Q: The target is the GYD domain-containing protein from Nitrososphaerota, possibly one domain of it: MIFISMIKFKKKTKDVVESGKEIMKNPPSGIKIVGTYWTLGKFDAVWIYEAPSEKDAMKLSVMASEVMRFQTMTAVSRDDVMKLLDY

The starting binder is a nanobody, numbered sequentially: QVQLVESGGGLVQAGGSLRLSCAASGYTSSIKAMGWFRQAPGKEREGVAAMGLVADNILYADSVKGRFTISRDKGKNTVYLQMDSLKPEDTATYYCAAASGFFRESSYKHWGQGTQVTVSS

Here is the predicted structure of the unmutated complex.
């Protein structure tokens, strides 16, 4: 399953960078990081990742909770939606 | 307050095994990672093994990979370090430590008193 998290930072830039490095090197069990972006505007970052379930996806937000606040949504690829709509 | 109590240290012959235990008690709701560190006389303290209690990820020092295994009792705040194929260079004081989610040493805010492991040749 695909998950997209909009992130607000709770700590200084240095702590956020070091925490992000640790996650990238040793992510929670069952999570595959697809992409990470620092963003302009209301949120500070967007993380895109795969997990087998919502429970597995939640491991990431729990691990990072003192440094980052997550707002997470599930997603389906454009290709899969096109198949569903018979295009 | 969080209290960490190590047990299981001792004297063992090279090639032998020991199992360390660490029980966490008190206000443990903020603990999301636990790990083991060691310090030999005249050396800096080093990380040995760590695990995420929610994240279920694990990290080992290169010097112990394949010989040591970190584990826990599900539903309890107890972690174990199974130490197999012990070598004299594993001789050290072993410390249990707890952190809020990350394995880097600066994240560990709670430390045990330590337990001695001595490996004779």
């Amino acid at each position: 399953m695909i998950f997209i998290s909009m992130i607000k930072f709770k700590k200084k830039t240095k702590d956020v960078v070091e925490s992000g490095k640790e996650i990238m090197k040793n992510p929670p069990s069952g999570i595959k990081i697809v992409g990470t972006y620092w963003t302009l505007g209301k949120f500070d970052a967007v993380w895109i990742y795969e997990a087998p379930s919502e429970k597995d996806a939640m491991k990431l937000s729990v691990m990072a909770s003192e440094v980052m606040r997550f707002q997470t949504m599930t997603a389906v690829s454009r290709d899969d939606v096109m198949k569903l709509l018979d295009y | 307050q969080v209290q960490l109590v190590e047990s299981g240290g001792g004297l063992v012959q090279a090639g032998g095994s020991l199992r360390l235990s660490c029980a966490a008690s008190g206000y443990t709701s903020s603990i999301k990672a636990m790990g083991w560190f060691r310090q030999a006389p005249g050396k800096e303290r080093e990380g040995v093994a760590a695990m995420g209690l929610v994240a279920d990820n694990i990290l080992y020092a290169d010097s112990v990979k394949g010989r040591f295994t970190i584990s826990r009792d599900k539903g309890k705040n107890t972690v174990y370090l199974q130490m197999d194929s012990l070598k004299p260079e594993d001789t050290a004081t072993y410390y249990c430590a707890a952190a809020s989610g990350f394995f880097r040493e600066s994240s560990y805010k709670h430390w045990g008193q330590g337990t001695q492991v001595t490996v004779s040749s």

A: Every structure and effect described here is predicted, and none rests on binding measurements.

Q: What does G101Q do to the binder?

A: It is predicted to be very harmful. Gly101, in CDR3, only grazes the target's Met63, and with glutamine no reliable complex emerges. The loop may need glycine's small size or backbone freedom here.

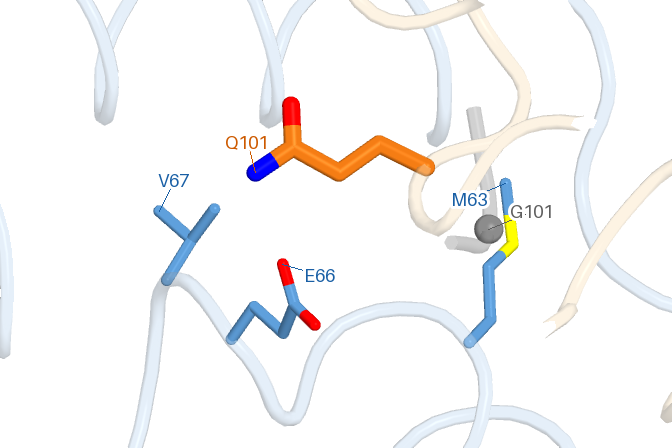
G101Q overlaid on the earlier pose near target Met63, Glu66 and Val67, with the old side chain gray, the new one orange and target residues blue. Only one of the repeated predictions is pictured each time, with dashes for its possible hydrogen bonds; a bond that most other predictions lack is treated as absent in the text.

Q: And S100D, next door?

A: This candidate is predicted to bind far more weakly. The binder's Ser100 rests against target Glu66 and hydrogen-bonds to it. Aspartate would set one negative charge beside another, which may explain why no dependable pose is found.

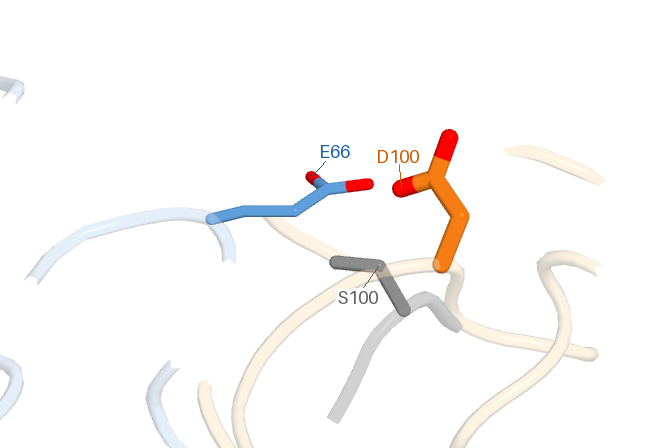
S100D overlaid on the earlier pose beside target Glu66.

Q: How do S100Y and F102T fare together?

A: The pair is computed to be strongly unfavorable, leaving the placement uncertain. Phe102 of CDR3 nestles among target Ser19, Glu22, Ile23, Met63 and Ala64. Threonine would fill less of that space, while tyrosine might crowd Glu66; either could be responsible.

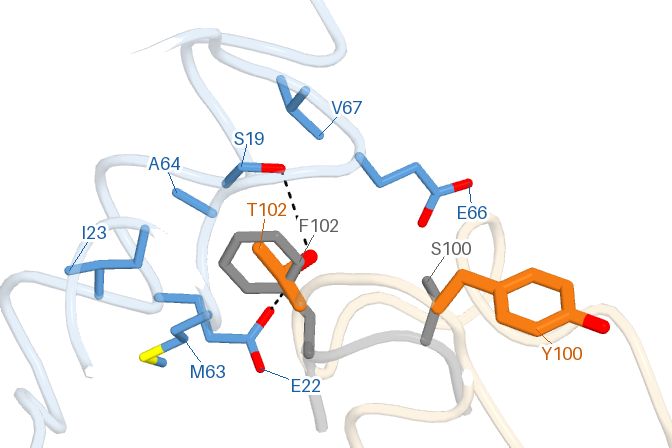
S100Y and F102T with target Ser19, Ile23, Met63 and Glu66.

Q: What about F102Y with F103Y?

A: Much weaker binding is predicted, with no trustworthy pose. Each ring gains a hydroxyl, which at 102 could be costly to bury near target Ile23 and Met63. The binder's Phe103 hydrogen-bonds to target Glu22 through its backbone, so that contact says little about tyrosine's effect.

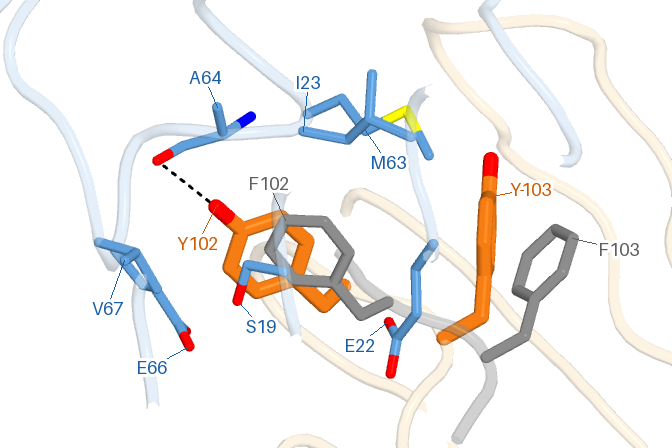
F102Y and F103Y with target Glu22, Ile23 and Met63.

Q: What happens with V54Y and F103L?

A: This candidate is predicted to bind more tightly and becomes the template, the design that subsequent mutations build on. In CDR2, Tyr54 leans on target Val62 as valine did, perhaps covering more of it. Leu103 keeps the backbone bond to target Glu22, and the binder's Arg104 gains packing against that glutamate. The two mutations share the credit.

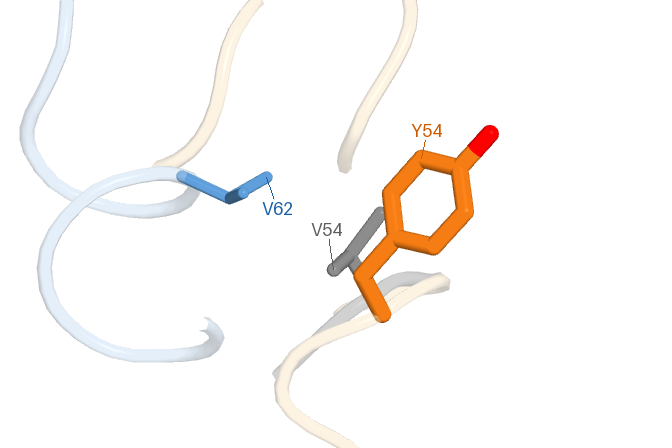
V54Y beside target Val62.

Q: How does N57I compare with that template?

A: It is computed to be highly unfavorable, and the complex becomes uncertain. Asn57 of CDR2 lies against Asn26 in a target loop and hydrogen-bonds to its backbone. Isoleucine's side chain cannot form that bond, a plausible reason for the loss.

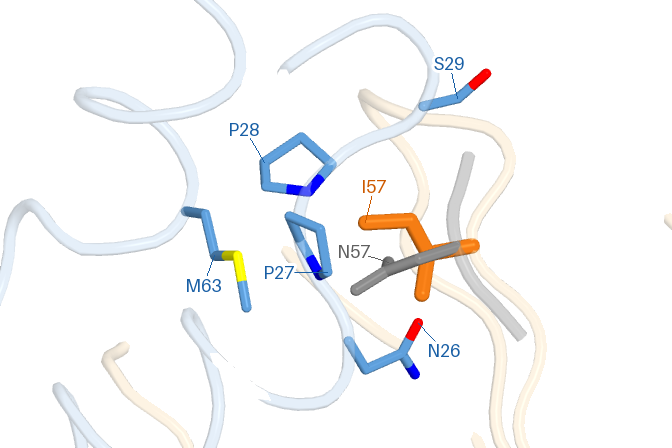
N57I overlaid on the earlier pose near target Asn26, Pro27 and Pro28.

Q: And Y54D combined with L103Y?

A: Together they are predicted to be very harmful, giving no reliable pose. Aspartate would replace the ring on target Val62 with a charge poorly suited to a nonpolar surface. Tyrosine at 103 has now appeared in two poor candidates, but never alone, so its role is unresolved.

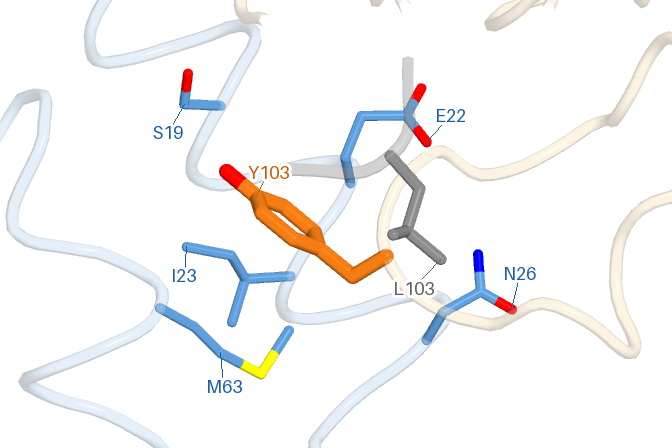
L103Y with target Glu22, Ile23 and Asn26.

Q: What does I58L change?

A: It is predicted to be harmless but no help, so the template stays. Both residues hydrogen-bond to target Asn26 through the CDR2 backbone, which a swap between similar side chains can preserve.

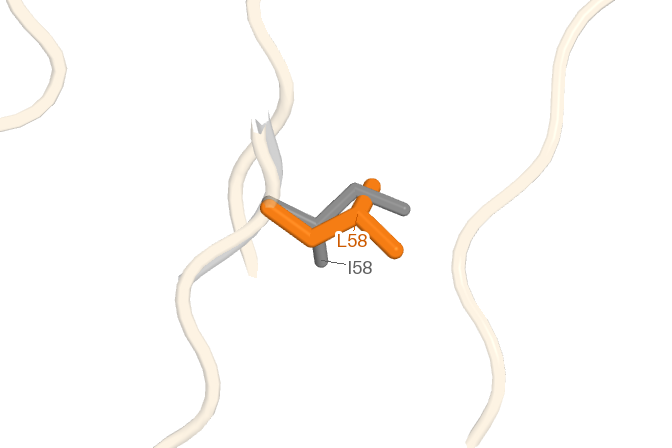
I58L, with no target residue near enough to be drawn.

Q: What comes of R104V with K109E?

A: Binding is predicted to be far weaker, with no convincing placement. Arg104 lies along Glu18, Ser19 and Glu22 of a target helix, hydrogen-bonding to Ser19 and forming a salt bridge with Glu22. Lys109, also in CDR3, pairs with target Glu66. The mutations remove both positive charges and add a negative one, probably a poor match for these acidic partners.

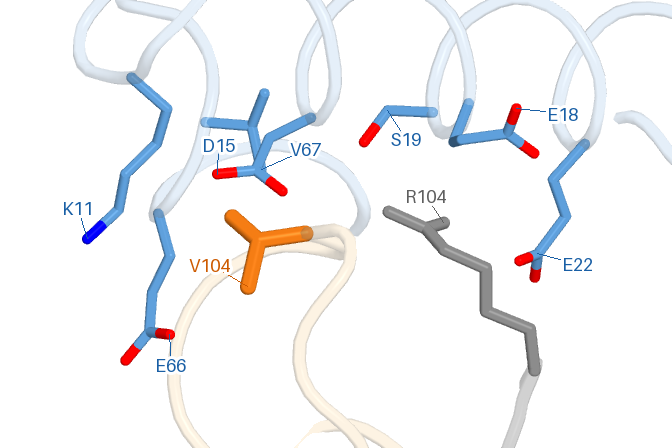
R104V overlaid on the earlier pose near target Glu18, Ser19 and Glu22.

Q: What about S100G?

A: The mutation is computed to be favorable and joins the template. Serine's hydrogen bond to target Glu66 disappears, and glycine only brushes Val62, Met63, Ser65 and Glu66. The contacts do not explain the gain, though extra room or flexibility might let CDR3 settle better.

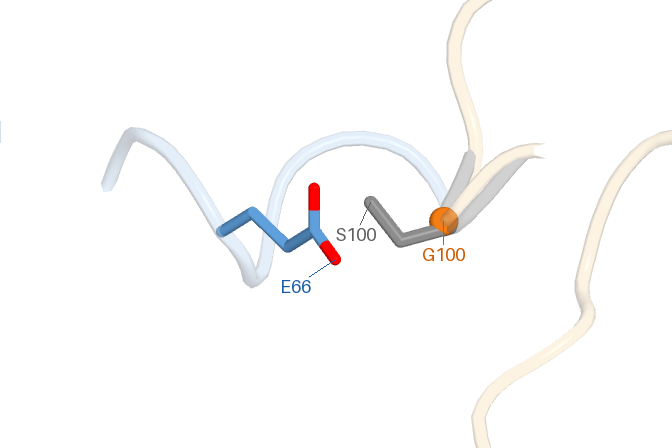
S100G beside target Glu66.

Q: How does D56S turn out?

A: It is predicted to bind more weakly and is dropped. Asp56 in CDR2 forms a salt bridge with target Lys59, whereas serine makes only a glancing contact with Ser29. The lost charge pair is the likely cost.

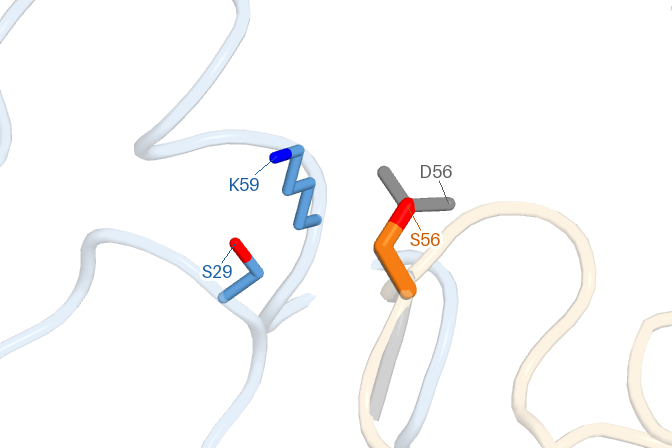
D56S with target Ser29 and Lys59.

Q: And D56E together with I58Y?

A: Tighter binding is predicted, and both mutations enter the template. Glu56 keeps the salt bridge to target Lys59, and Tyr58 keeps the backbone bond to target Asn26. Glutamate's longer reach might suit the lysine, but the unchanged contacts cannot show which mutation helps.

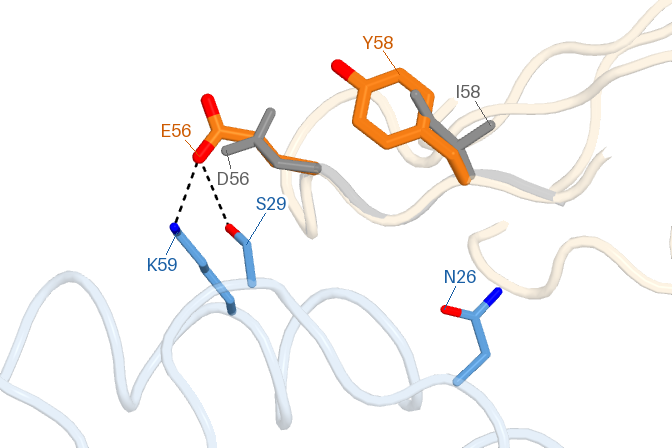
D56E and I58Y with target Asn26, Ser29 and Lys59.

Q: What do N57P and L103G do?

A: They are computed to be strongly unfavorable, and no dependable complex forms. Proline removes the amide that bonds to target Asn26 and constrains the CDR2 backbone. Glycine could in principle keep the backbone bond to target Glu22 but may loosen CDR3. Their effects cannot be separated.

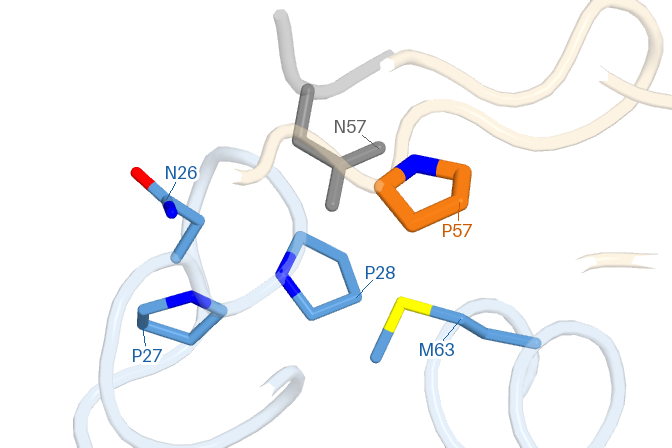
N57P near target Asn26, Pro27 and Pro28.

Q: How about Y58I with R104S?

A: This candidate is predicted to bind much more weakly. Ile58 retains the backbone bond to target Asn26. Ser104 still hydrogen-bonds to target Glu22, but arginine's salt bridge, its bond to Ser19 and its packing along the helix are gone. Since earlier templates carried Ile58, losing arginine is the likelier main cause.

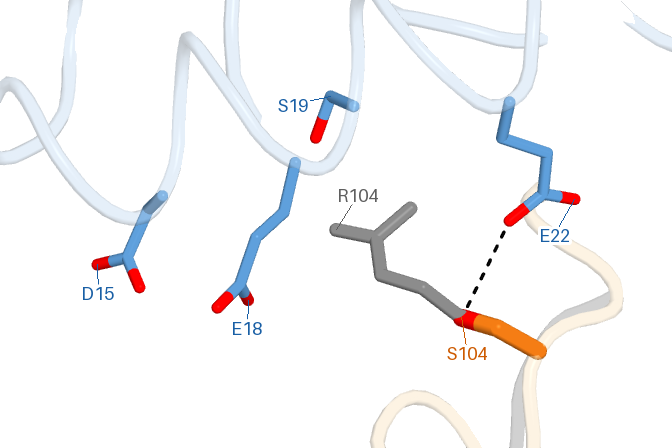
R104S with target Glu18, Ser19 and Glu22.

Q: What is the effect of F102N?

A: It is predicted to be very harmful, with no credible pose. The template's Phe102 lies between two target helices, touching Ser19, Glu22, Ile23, Met63, Ala64 and now Val67. This single mutation suggests that a smaller, polar side chain cannot replace the ring in that largely nonpolar pocket.

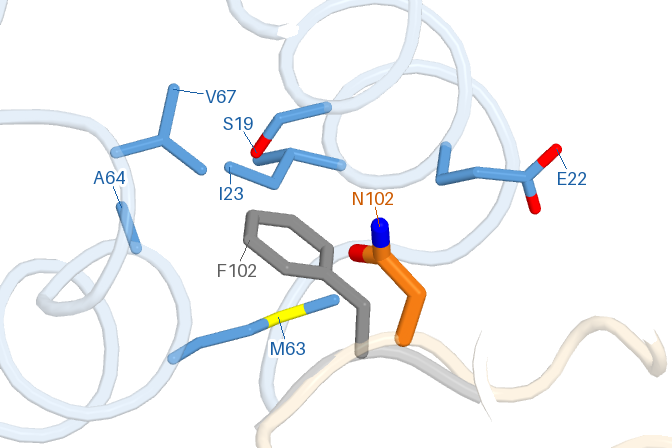
F102N among target Ser19, Glu22, Ile23, Met63, Ala64 and Val67.

Q: And L103I with R104K?

A: The combination is computed to be highly unfavorable. Ile103 touches target Asn26 and loses the backbone bond to Glu22. Lys104 still lies against Glu22, but without arginine's salt bridge or hydrogen bonds. Elsewhere, the binder's Asn57 stops packing against Asn26, Tyr58 loses its bond to it, and Phe102 leaves target Val67. Even chemically similar replacements seem able to shift both loops, though either mutation could be the cause.

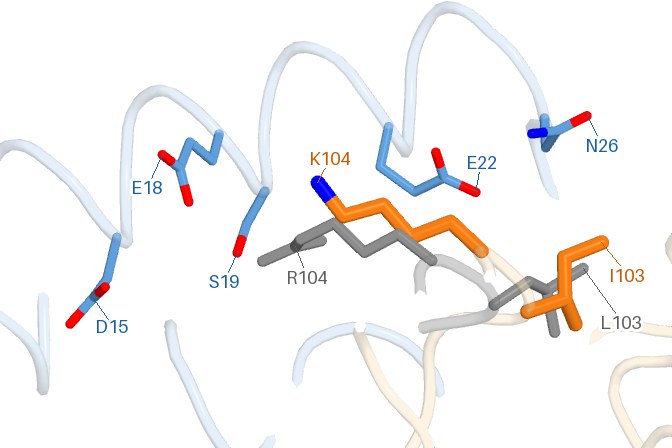
L103I and R104K with target Ser19, Glu22 and Asn26.

Q: What does Y54R do?

A: Weaker binding is predicted. Arginine still rests on target Val62, so the contacts give no clear reason. A flexible, charged side chain may cover valine less well than an aromatic ring does.

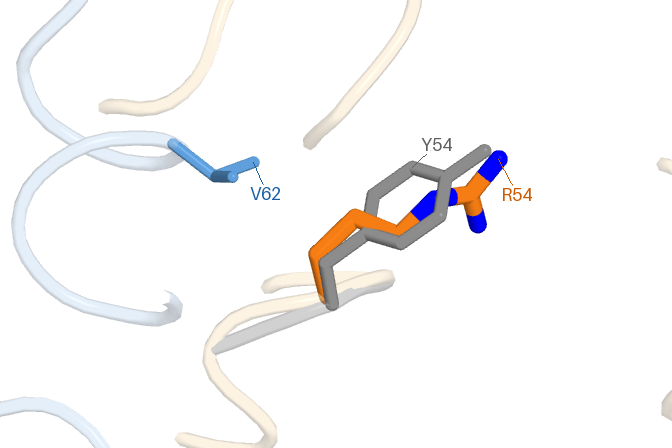
Y54R beside target Val62.

Q: What happens with N57R and G101L?

A: The pair is predicted to be very harmful, leaving no reliable pose. Arginine is probably too long to reproduce asparagine's bond to the backbone of target Asn26, and leucine adds bulk beside target Met63. Both positions have fared badly with other single replacements, so both may contribute.

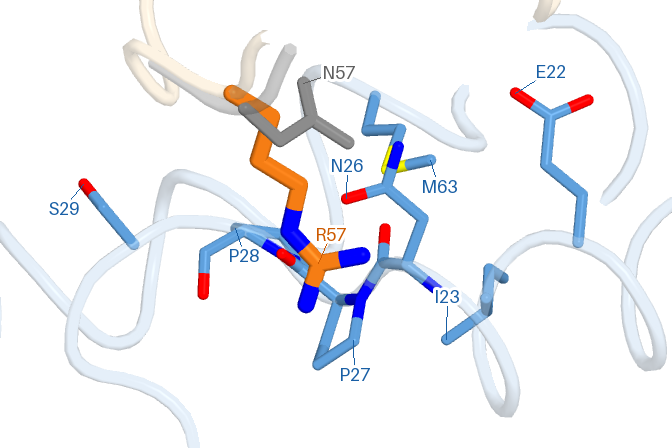
N57R overlaid on the earlier pose near target Asn26, Pro28 and Met63.

Q: Which design is best overall?

A: The template carrying V54Y, D56E, I58Y, S100G and F103L is predicted to bind far more tightly than the starting nanobody, with a confidently modelled interface. Its sequence is: QVQLVESGGGLVQAGGSLRLSCAASGYTSSIKAMGWFRQAPGKEREGVAAMGLYAENYLYADSVKGRFTISRDKGKNTVYLQMDSLKPEDTATYYCAAAGGFLRESSYKHWGQGTQVTVSS

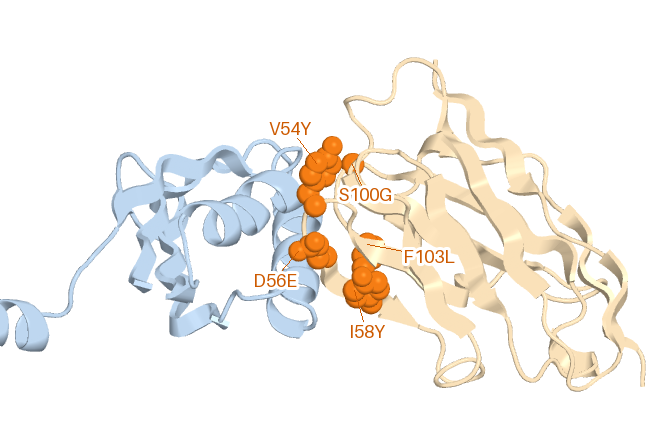
The final complex, with the target pale blue, the binder pale orange and side chains that differ from the start as orange spheres.

Q: What does this target want from a binder?

A: In CDR3, the predictions favor Phe102 filling the pocket around target Ile23 and Met63, and Arg104 lying along the helix at Ser19 and Glu22. They favor glycine at 100 and 101, and the best design has Leu103 bonding to target Glu22 through its backbone and Lys109 pairing with target Glu66.

In CDR2, they favor Asn57 against target Asn26, an acidic residue at 56 facing target Lys59, and an uncharged side chain such as Tyr54 on target Val62. Position 58 binds through its backbone and accepts isoleucine, leucine or tyrosine. Ala55, against target Pro28 and Met63, and Lys32 of CDR1, against target Val62 and Ser65, also contribute contacts but are never varied.

The predictions argue against negative charge near target Glu66, bulk at 101, a small polar residue at 102, and losing Asn57 or the acid at 56. Replacing Arg104 also looks costly, even with lysine, although that evidence comes only from paired mutations.